# Side-chain changes in a minibinder against a Salinivirgaceae isomerase

A protein surface that mixes hydrocarbon, charged side chains and exposed backbone poses an awkward chemical problem: a binder has to cover the greasy parts while compensating the polar groups for the water they lose. The surface here belonged to 1-(5-phosphoribosyl)-5-[(5-phosphoribosylamino)methylideneamino] imidazole-4-carboxamide isomerase from Salinivirgaceae, an enzyme of histidine biosynthesis. All structures and binding effects described here were computed, and none was measured.

Target sequence: MIEIIPAIDIINGECVRLKQGDFSQKTTYGLDPVDVAKEFESYGAKKLHIVDLDAAKTGRQKNIETIKRVALSTNLTIDVGGGIKTTAQVENLLNSGIGAVNIGSTALTQPELFINWLNWFGRDRIWLSADVRKEHISINGWQKQTNTNIVKLLKEFTQCGLKTAVITAIERDGMMKGPDIKLYEKINSLFPGLTIIASGGVSARVDLMELDQVGISKAIVGKALYETSQESLNLKTWMKNL

Starting binder, 77 residues: SKKSRWEQIIDQFKFFSDLIEERRPYMTEEDLKEFDEIQKEFDEAVKNEEDDEELAKIQMRVVKLYVKVKEKQQEQQ

Predicted complex (target, then binder):
């Protein structure tokens, strides 16, 4: 059965949520990420997906102490993304006690460096993060569509040892309109050895069942866990029936 | 006044070693052997005054072991 990975976004040490990745349209929860992570853990979550939005915007890892406290205060296995461009930044995060870093635009702009990281730090600790619109990768907080096709990129990196990719369907993320099932079915069929973590559009438990039916083993759920629909948004209820 | 990088690596290595020690019940015989080897290598590197880069390589291995053992604890709970 599919594993649910709750997600948090961090700005200034607090949990926040952005609509469609737009920093000007944020919704602030004002919650301590440690408290949120412990709540998810108490509902049975085993993993946590963190995006450091300050690092994504500025390149500075000012939330690394918060991330470390989340990792060390819980038994969650954590992956972290946002603004990772240098080997020192990868080292800083991996030394905080998290399980993996996920790499977005740097994998496109510096593919040889990304491949080196897979070899130096291990294929289980370096993940690809690909934000996809119509099978093409977007960067810069989704403001720049590239000519890079996701299938072509995955072919190259799986031949170099990539084992895990977070694939975000941009047009579905935060929209509560269901995941892009056809995208994940296609990628999973083409890359059977790749662990695909689906992101974007999960709004109901039936969405998780549809992802599972096409062979996706992990899904990131963010907005659905924070929205006000009482029966559809309780992680405890979702975990109980999986 | 401020700790050198060398001293910070040593402090961090001890910190993660203590966290692994707390999780001994979840460790396999292979994990326990790996932990012992990492500790011996780190102790020897410190004794020989190896440079920061050599210590950092060993310290990264203890953090990686910590993550693995944490995941095994999670699987048994």
């Amino acid at each position: 059965m599919i594993e649910i990975i709750p997600a948090i976004d961090i700005i200034n040490g607090e949990c926040v949520r952005l609509k469609q990745g737009d920093f000007s349209q944020k919704t602030t929860y004002g919650l301590d990420p440690v408290d949120v992570a412990k709540e998810f853990e108490s509902y049975g979550a085993k993993k946590l997906h963190i995006v450091d939005l300050d690092a994504a915007k500025t390149g500075r890892q000012k939330n690394i102490e918060t991330i470390k406290r989340v990792a060390l205060s819980t038994n969650l296995t954590i992956d972290v993304g946002g603004g990772i461009k240098t080997t020192a930044q990868v080292e800083n995060l991996l030394n905080s006690g998290i399980g993996a870093v996920n790499i977005g635009s740097t994998a496109l702009t510096q593919p040889e460096l990304f491949i080196n990281w897979l070899n130096w730090f291990g294929r289980d600790r370096i993940w690809l993060s690909a934000d996809v619109r119509k099978e093409h990768i977007s960067i810069n907080g989704w403001q720049k569509q590239t000519n890079t096709n996701i299938v072509k990129l995955l072919k190259e990196f799986t031949q170099c040892g990539l084992k895990t990719a977070v694939i975000t369907a941009i047009e579905r993320d935060g929209m509560m309109k269901g995941p892009d099932i056809k995208l994940y079915e296609k990628i999973n069929s083409l890359f059977p050895g790749l662990t695909i973590i689906a992101s974007g559009g999960v709004s109901a438990r039936v969405d998780l069942m549809e992802l599972d039916q096409v062979g996706i083993s992990k899904a990131i759920v963010g907005k659905a866990l924070y929205e006000t629909s009482q029966e559809s948004l309780n992680l405890k209820t979702w975990m109980k029936n999986l | 006044s401020k700790k050198s990088r060398w001293e910070q690596i040593i402090d961090q290595f001890k910190f993660f070693s203590d966290l692994i020690e707390e999780r001994r019940p979840y460790m396999t015989e292979e994990d326990l052997k790996e932990f012992d080897e990492i500790q011996k290598e780190f102790d020897e590197a410190v004794k020989n005054e190896e440079d920061d880069e050599e210590l950092a390589k060993i310290q990264m291995r203890v953090v990686k072991l910590y993550v693995k053992v944490k995941e095994k604890q999670q699987e048994q709970q």

The binder presented helices 1 and 3 to the target. Helix 1 lay against target Leu72, while helix 3 ran from target Asn95 toward the loop around Asn75. Each variant was made from the incumbent, the best design up to that point.

## The end of helix 3 and the polar rim

The first variant, Phe16Leu with Gln74His, was predicted to bind more weakly than the starting design. Binder Phe16 had covered target Leu72 and Gly97, and binder Gln74 had hydrogen-bonded to the backbone of target Lys46 and Asn75. The variant could not be placed reliably. Either the smaller hydrophobe or the loss of the flexible amide may have been responsible.

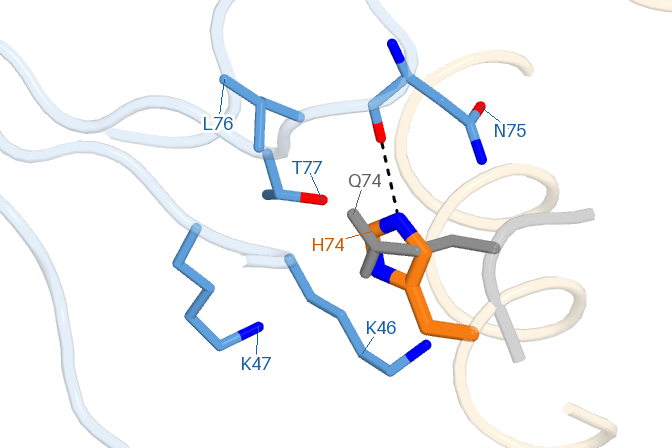
Gln74His is shown near target Lys46 and Asn75, with the old side chain gray, the new one orange and target residues blue. Each close-up shows one of several predicted models, with close polar atoms joined by dashes; some don't hold up in repeat predictions, and the text doesn't count them.

Pairing Gln73Leu with Gln74Met also weakened predicted binding. Binder Gln73 had only grazed target Asn75, but methionine could not reproduce the side-chain hydrogen bonds of binder Gln74. That was a plausible cost, although the model found no dependable arrangement and the changes were not separated.

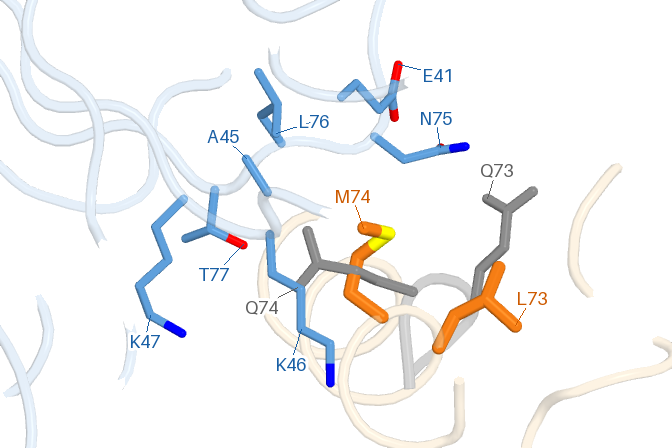
Gln73Leu and Gln74Met are shown with target Lys46, Asn75 and Thr77.

Gln12Thr with Gln59Tyr was predicted to bind more weakly. Both binder glutamines had been marginal at the interface, Gln12 near target Lys68 and Asn95, and Gln59 near Asn95. Such faint contacts did not explain the result, and the new complex was uncertain.

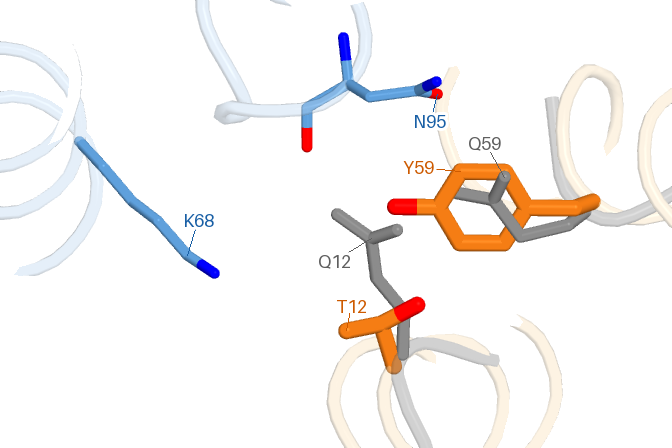
Gln12Thr and Gln59Tyr are overlaid on the earlier pose beside target Lys68 and Asn95.

Weaker binding was likewise computed for Val67Ala with Glu71Pro, so the starting design remained the incumbent. Binder Val67 had rested on target Gly99, and binder Glu71 on target Thr77. No trustworthy placement emerged. Alanine offers less surface and proline disrupts a helix's backbone hydrogen bonds, so either could have unsettled helix 3.

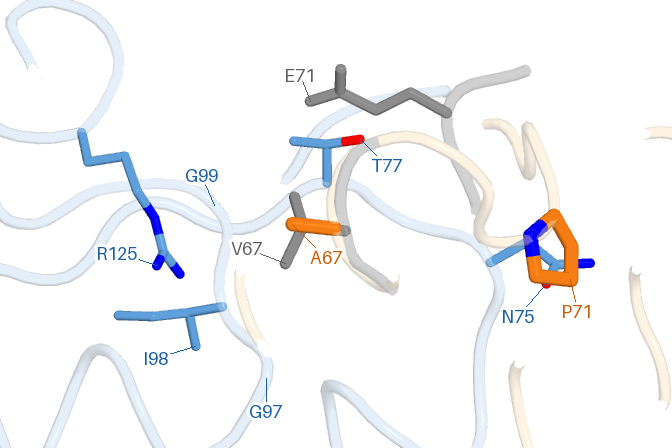
Val67Ala and Glu71Pro are superimposed on the earlier pose near target Thr77 and Gly99.

## The surface between target Leu72 and Asn95

Tyr66Phe was predicted to bind more tightly and became the incumbent. On helix 3, the tyrosine had made only glancing contact with target Ala71, Leu72 and Gly97, whereas phenylalanine settled against Leu72. Removing the hydroxyl probably let the ring sit more comfortably on this largely nonpolar patch.

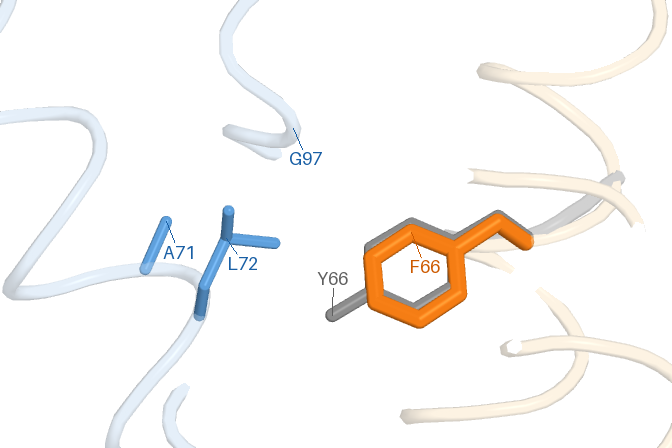
Tyr66Phe is shown with target Ala71, Leu72 and Gly97.

Arg23Val with Val67Ile was predicted to bind far more weakly and was dropped. Binder Arg23 had brushed target Asn75, and binder Val67 had by now lain against target Gly97. Isoleucine's extra carbon may have crowded that loop, or valine may have suited helix 1 poorly. Without a reliable complex, neither explanation could be checked.

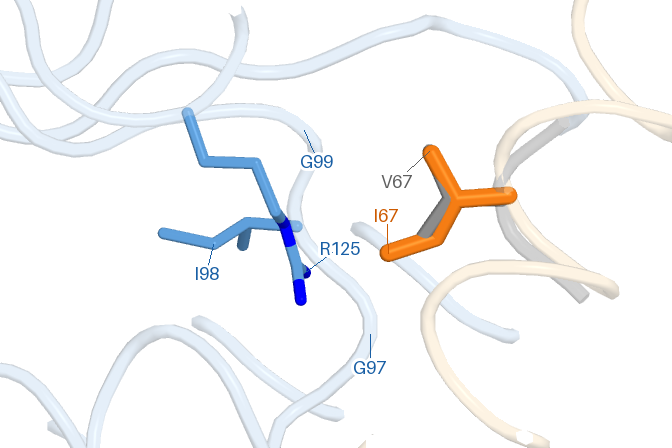
Val67Ile is laid onto the earlier pose by target Gly97, Ile98 and Gly99.

Phe15Leu with Val63Thr was predicted to bind far more tightly, and both changes were kept. Binder Leu15 preserved the contact with target Leu72. Binder Thr63, similar in shape to valine, stayed against target Asn95 and added a hydrogen bond to it. Binder Leu19, Gln59 and Phe66 also gained contacts with target Leu72, Asn95 and Gly97, respectively. This suggested a closer fit of both helices, though neither change could be credited alone.

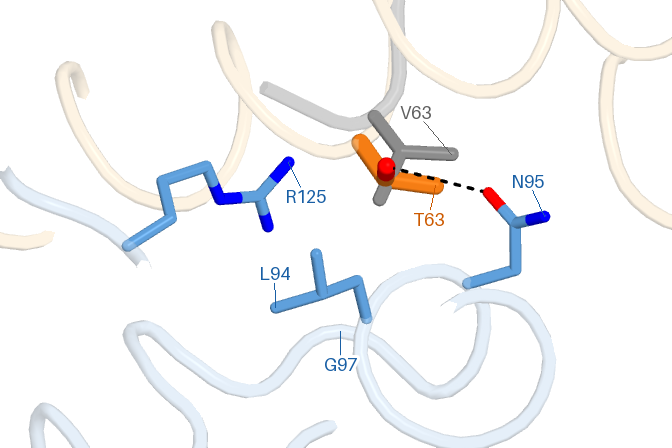
Val63Thr is shown among target Leu94, Asn95 and Gly97.

Met60Gly weakened predicted binding and was set aside. The methionine on helix 3 had spanned target Glu91, Leu94, Asn95 and Phe121, while glycine scarcely reached Asn95. Binder Thr63 lost its hydrogen bond to that asparagine, and binder Phe66 left target Gly97. In this setting, a new bond from binder Gln12 to the backbone of target Asn95 apparently fell short of repaying those losses.

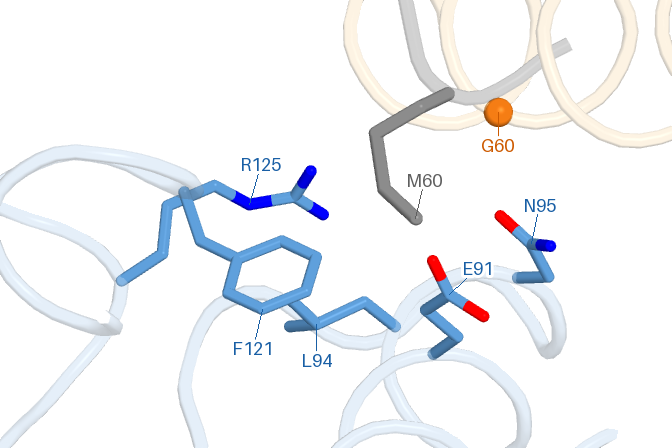
Met60Gly is shown facing target Glu91, Leu94, Asn95 and Phe121.

With Leu19Gln, the design was predicted to bind more tightly and took over as incumbent. Both side chains touched target Leu72 from helix 1, and binder Phe16 gained contact with target Lys68. Glutamine made no new hydrogen bond to the target, so the cause was unclear. A polar residue may simply have suited a partly exposed position.

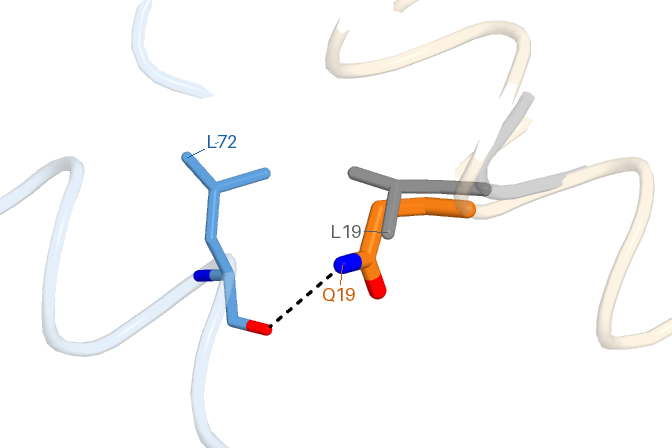
Leu19Gln is shown beside target Leu72.

Phe66Tyr combined with Glu71Asp gave far weaker predicted binding, leaving the incumbent in place. Binder Tyr66 hydrogen-bonded to the backbone of target Ala71, and binder Asp71 to target Thr77, each replacing a packing contact with the same residue. Binder Thr63 meanwhile lost its bond to the backbone of target Leu94. The result agreed with the earlier preference for phenylalanine, although aspartate may have contributed. Added hydrogen bonds need not help, since polar groups give up water to form them.

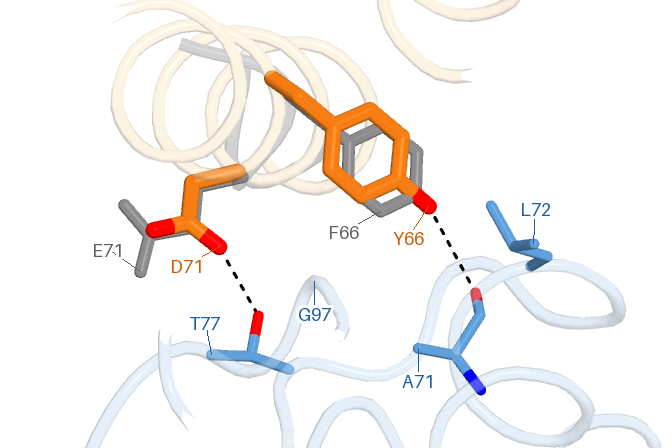
Phe66Tyr and Glu71Asp are shown with target Ala71, Leu72, Thr77 and Gly97.

Gln19Ser left predicted binding about the same, and glutamine stayed. The shorter serine hardly reached target Leu72, while binder Thr63 exchanged its hydrogen bond to target Asn95 for contact with Gly97. Polarity therefore seemed to matter more at binder position 19 than close contact.

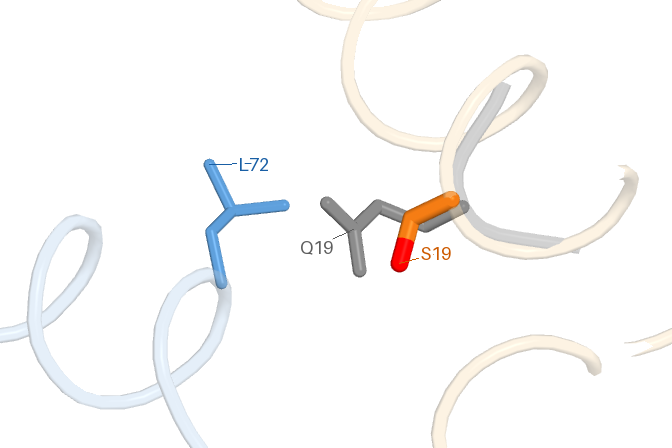
Gln19Ser is shown next to target Leu72.

Gln59Leu was predicted to bind about as tightly as the incumbent and was not adopted. Leucine leaned on target Asn95 as glutamine had, suggesting that this contact did not need an amide. Elsewhere, gains and losses seemed to balance: binder Gln12, for example, switched its hydrogen bond from target Lys68 to the backbone of Asn95.

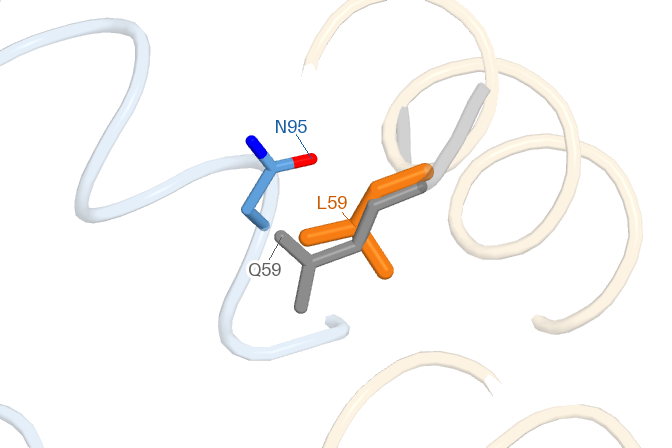
Gln59Leu is shown alongside target Asn95.

## Target Lys68 and the neighbouring helix end

Gln12Asp together with Met60Gly was predicted to bind more tightly, and the pair was carried forward. At binder position 12, a hydrogen bond to target Lys68 became a salt bridge with close packing. Binder Gly60 gave up methionine's side-chain contacts but retained a backbone hydrogen bond to target Asn95. Binder Ala56 and Gln59 gained bonds to that asparagine as Thr63 lost one.

Because Met60Gly alone had been unfavourable in an earlier incumbent, the salt bridge may have outweighed its cost, or glycine may have allowed a closer approach in the new setting. The pair did not distinguish these readings.

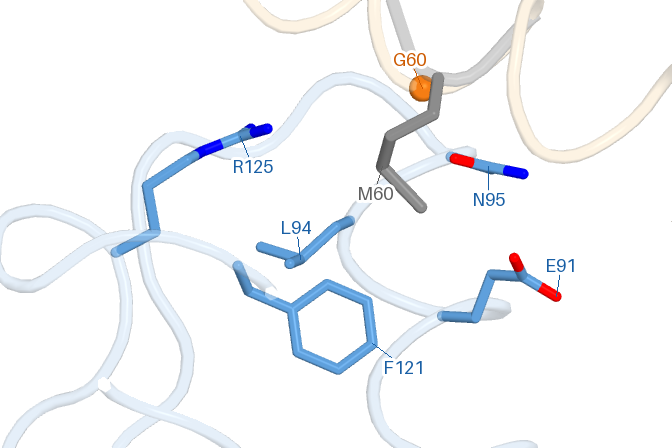
Met60Gly is shown with target Glu91, Leu94, Asn95 and Phe121.

Asp12Arg was predicted to bind far more weakly, so aspartate was retained. Arginine removed the salt bridge and only skimmed target Lys68 and Asn95. The backbone bonds from binder Ala56 and Gly60 to target Asn95 disappeared, as did the bond from binder Thr63 to target Leu94. A positive charge facing the lysine probably disturbed the seating of helix 3 as well as helix 1.

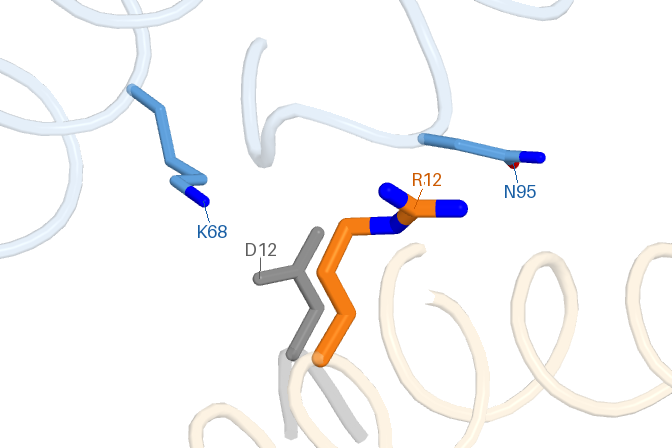
Asp12Arg is shown near target Lys68 and Asn95.

## The backbone around target Asn75

Lys70Arg produced weaker predicted binding and was not kept. From helix 3, the lysine had hydrogen-bonded to the backbone of target Ala71, Thr74 and Leu76. Arginine reached target Gly97 in place of Thr74, while binder Gly60, Thr63 and Phe66 each lost a contact. Since the charge was unchanged, shape was the likely cause: a compact ammonium group seemed to fit these carbonyls better than a broad, flat guanidinium.

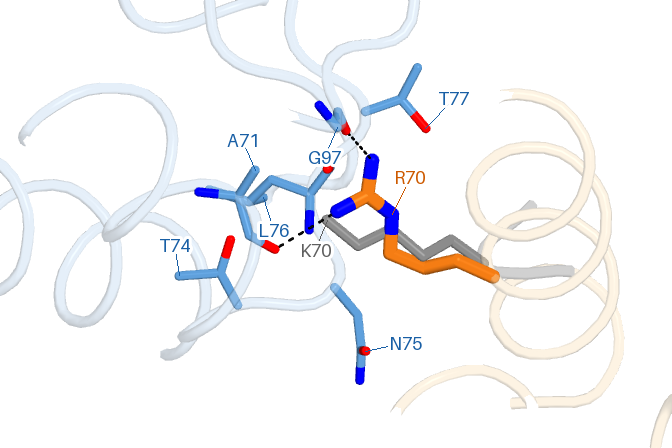
Lys70Arg is shown with target Ala71, Thr74, Leu76 and Gly97.

The Gln74Glu variant was also predicted to bind more weakly than the incumbent. Glutamine had bonded to the backbone of target Lys46 and Asn75. Glutamate still bonded to Asn75, but lost Lys46 and brought a negative charge near target Glu41. Repulsion and the loss of the amide's hydrogen-bond donor probably both counted.

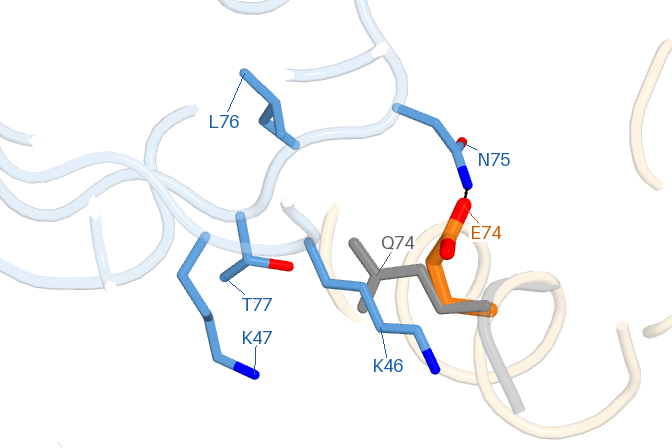
Gln74Glu is shown beside target Lys46, Lys47 and Asn75.

Lys57Arg with Lys70Glu was predicted to bind far more weakly and was discarded. Binder Lys57 had been only loosely in touch with target Glu91, whereas binder Lys70 had donated hydrogen bonds to the target backbone, which a carboxylate cannot do. The charge reversal was thus the likelier cause, but it was not tested alone and the variant's placement was unresolved.

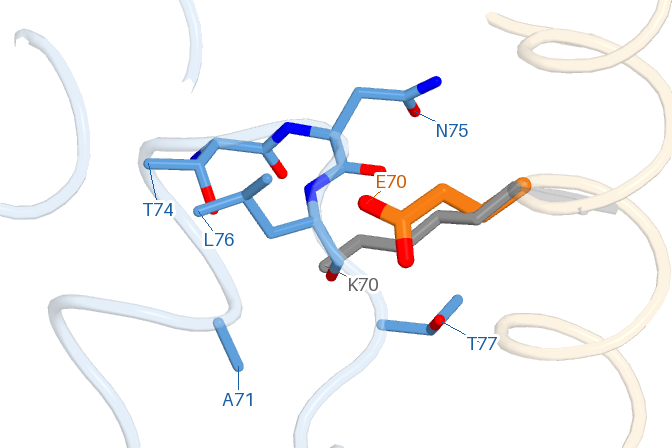
Lys70Glu is overlaid on the earlier pose near target Ala71, Thr74 and Leu76.

## The interface as a whole

The best design was the incumbent established by Gln12Asp and Met60Gly, which also carried Phe15Leu, Leu19Gln, Val63Thr and Tyr66Phe. It was predicted to bind far more tightly than the start, and its interface was modelled with confidence.

Final sequence: SKKSRWEQIIDDFKLFSDQIEERRPYMTEEDLKEFDEIQKEFDEAVKNEEDDEELAKIQGRVTKLFVKVKEKQQEQQ

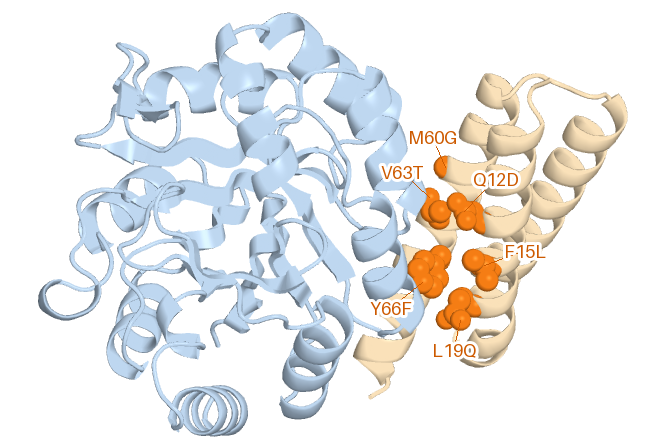
The final complex is shown with the target pale blue, the binder pale orange and side chains that differ from the start as orange spheres.

In the middle of the site, the predictions favoured hydrophobic cover of target Ala71, Leu72 and Gly97, supplied by binder Leu15, Phe16 and Phe66, with a polar residue nearby at position 19. Binder Thr63, introduced together with Leu15, offered a small side chain that bonded to the backbone of target Leu94. Binder Ala56, Gln59 and Gly60 hydrogen-bonded to target Asn95, although glycine was favoured only when it arrived with Asp12.

Around that centre, they favoured specific polar partners: aspartate at binder position 12 for target Lys68, lysine at 70 for the backbone carbonyls of target Ala71, Thr74 and Leu76, and a neutral glutamine at 74 for the backbone of target Lys46 and Asn75. Single changes to the binder argued against arginine at 12 or 70, tyrosine at 66 and glutamate at 74. Paired changes cautioned, less directly, against an acid at 70, proline within helix 3 and replacing Val67.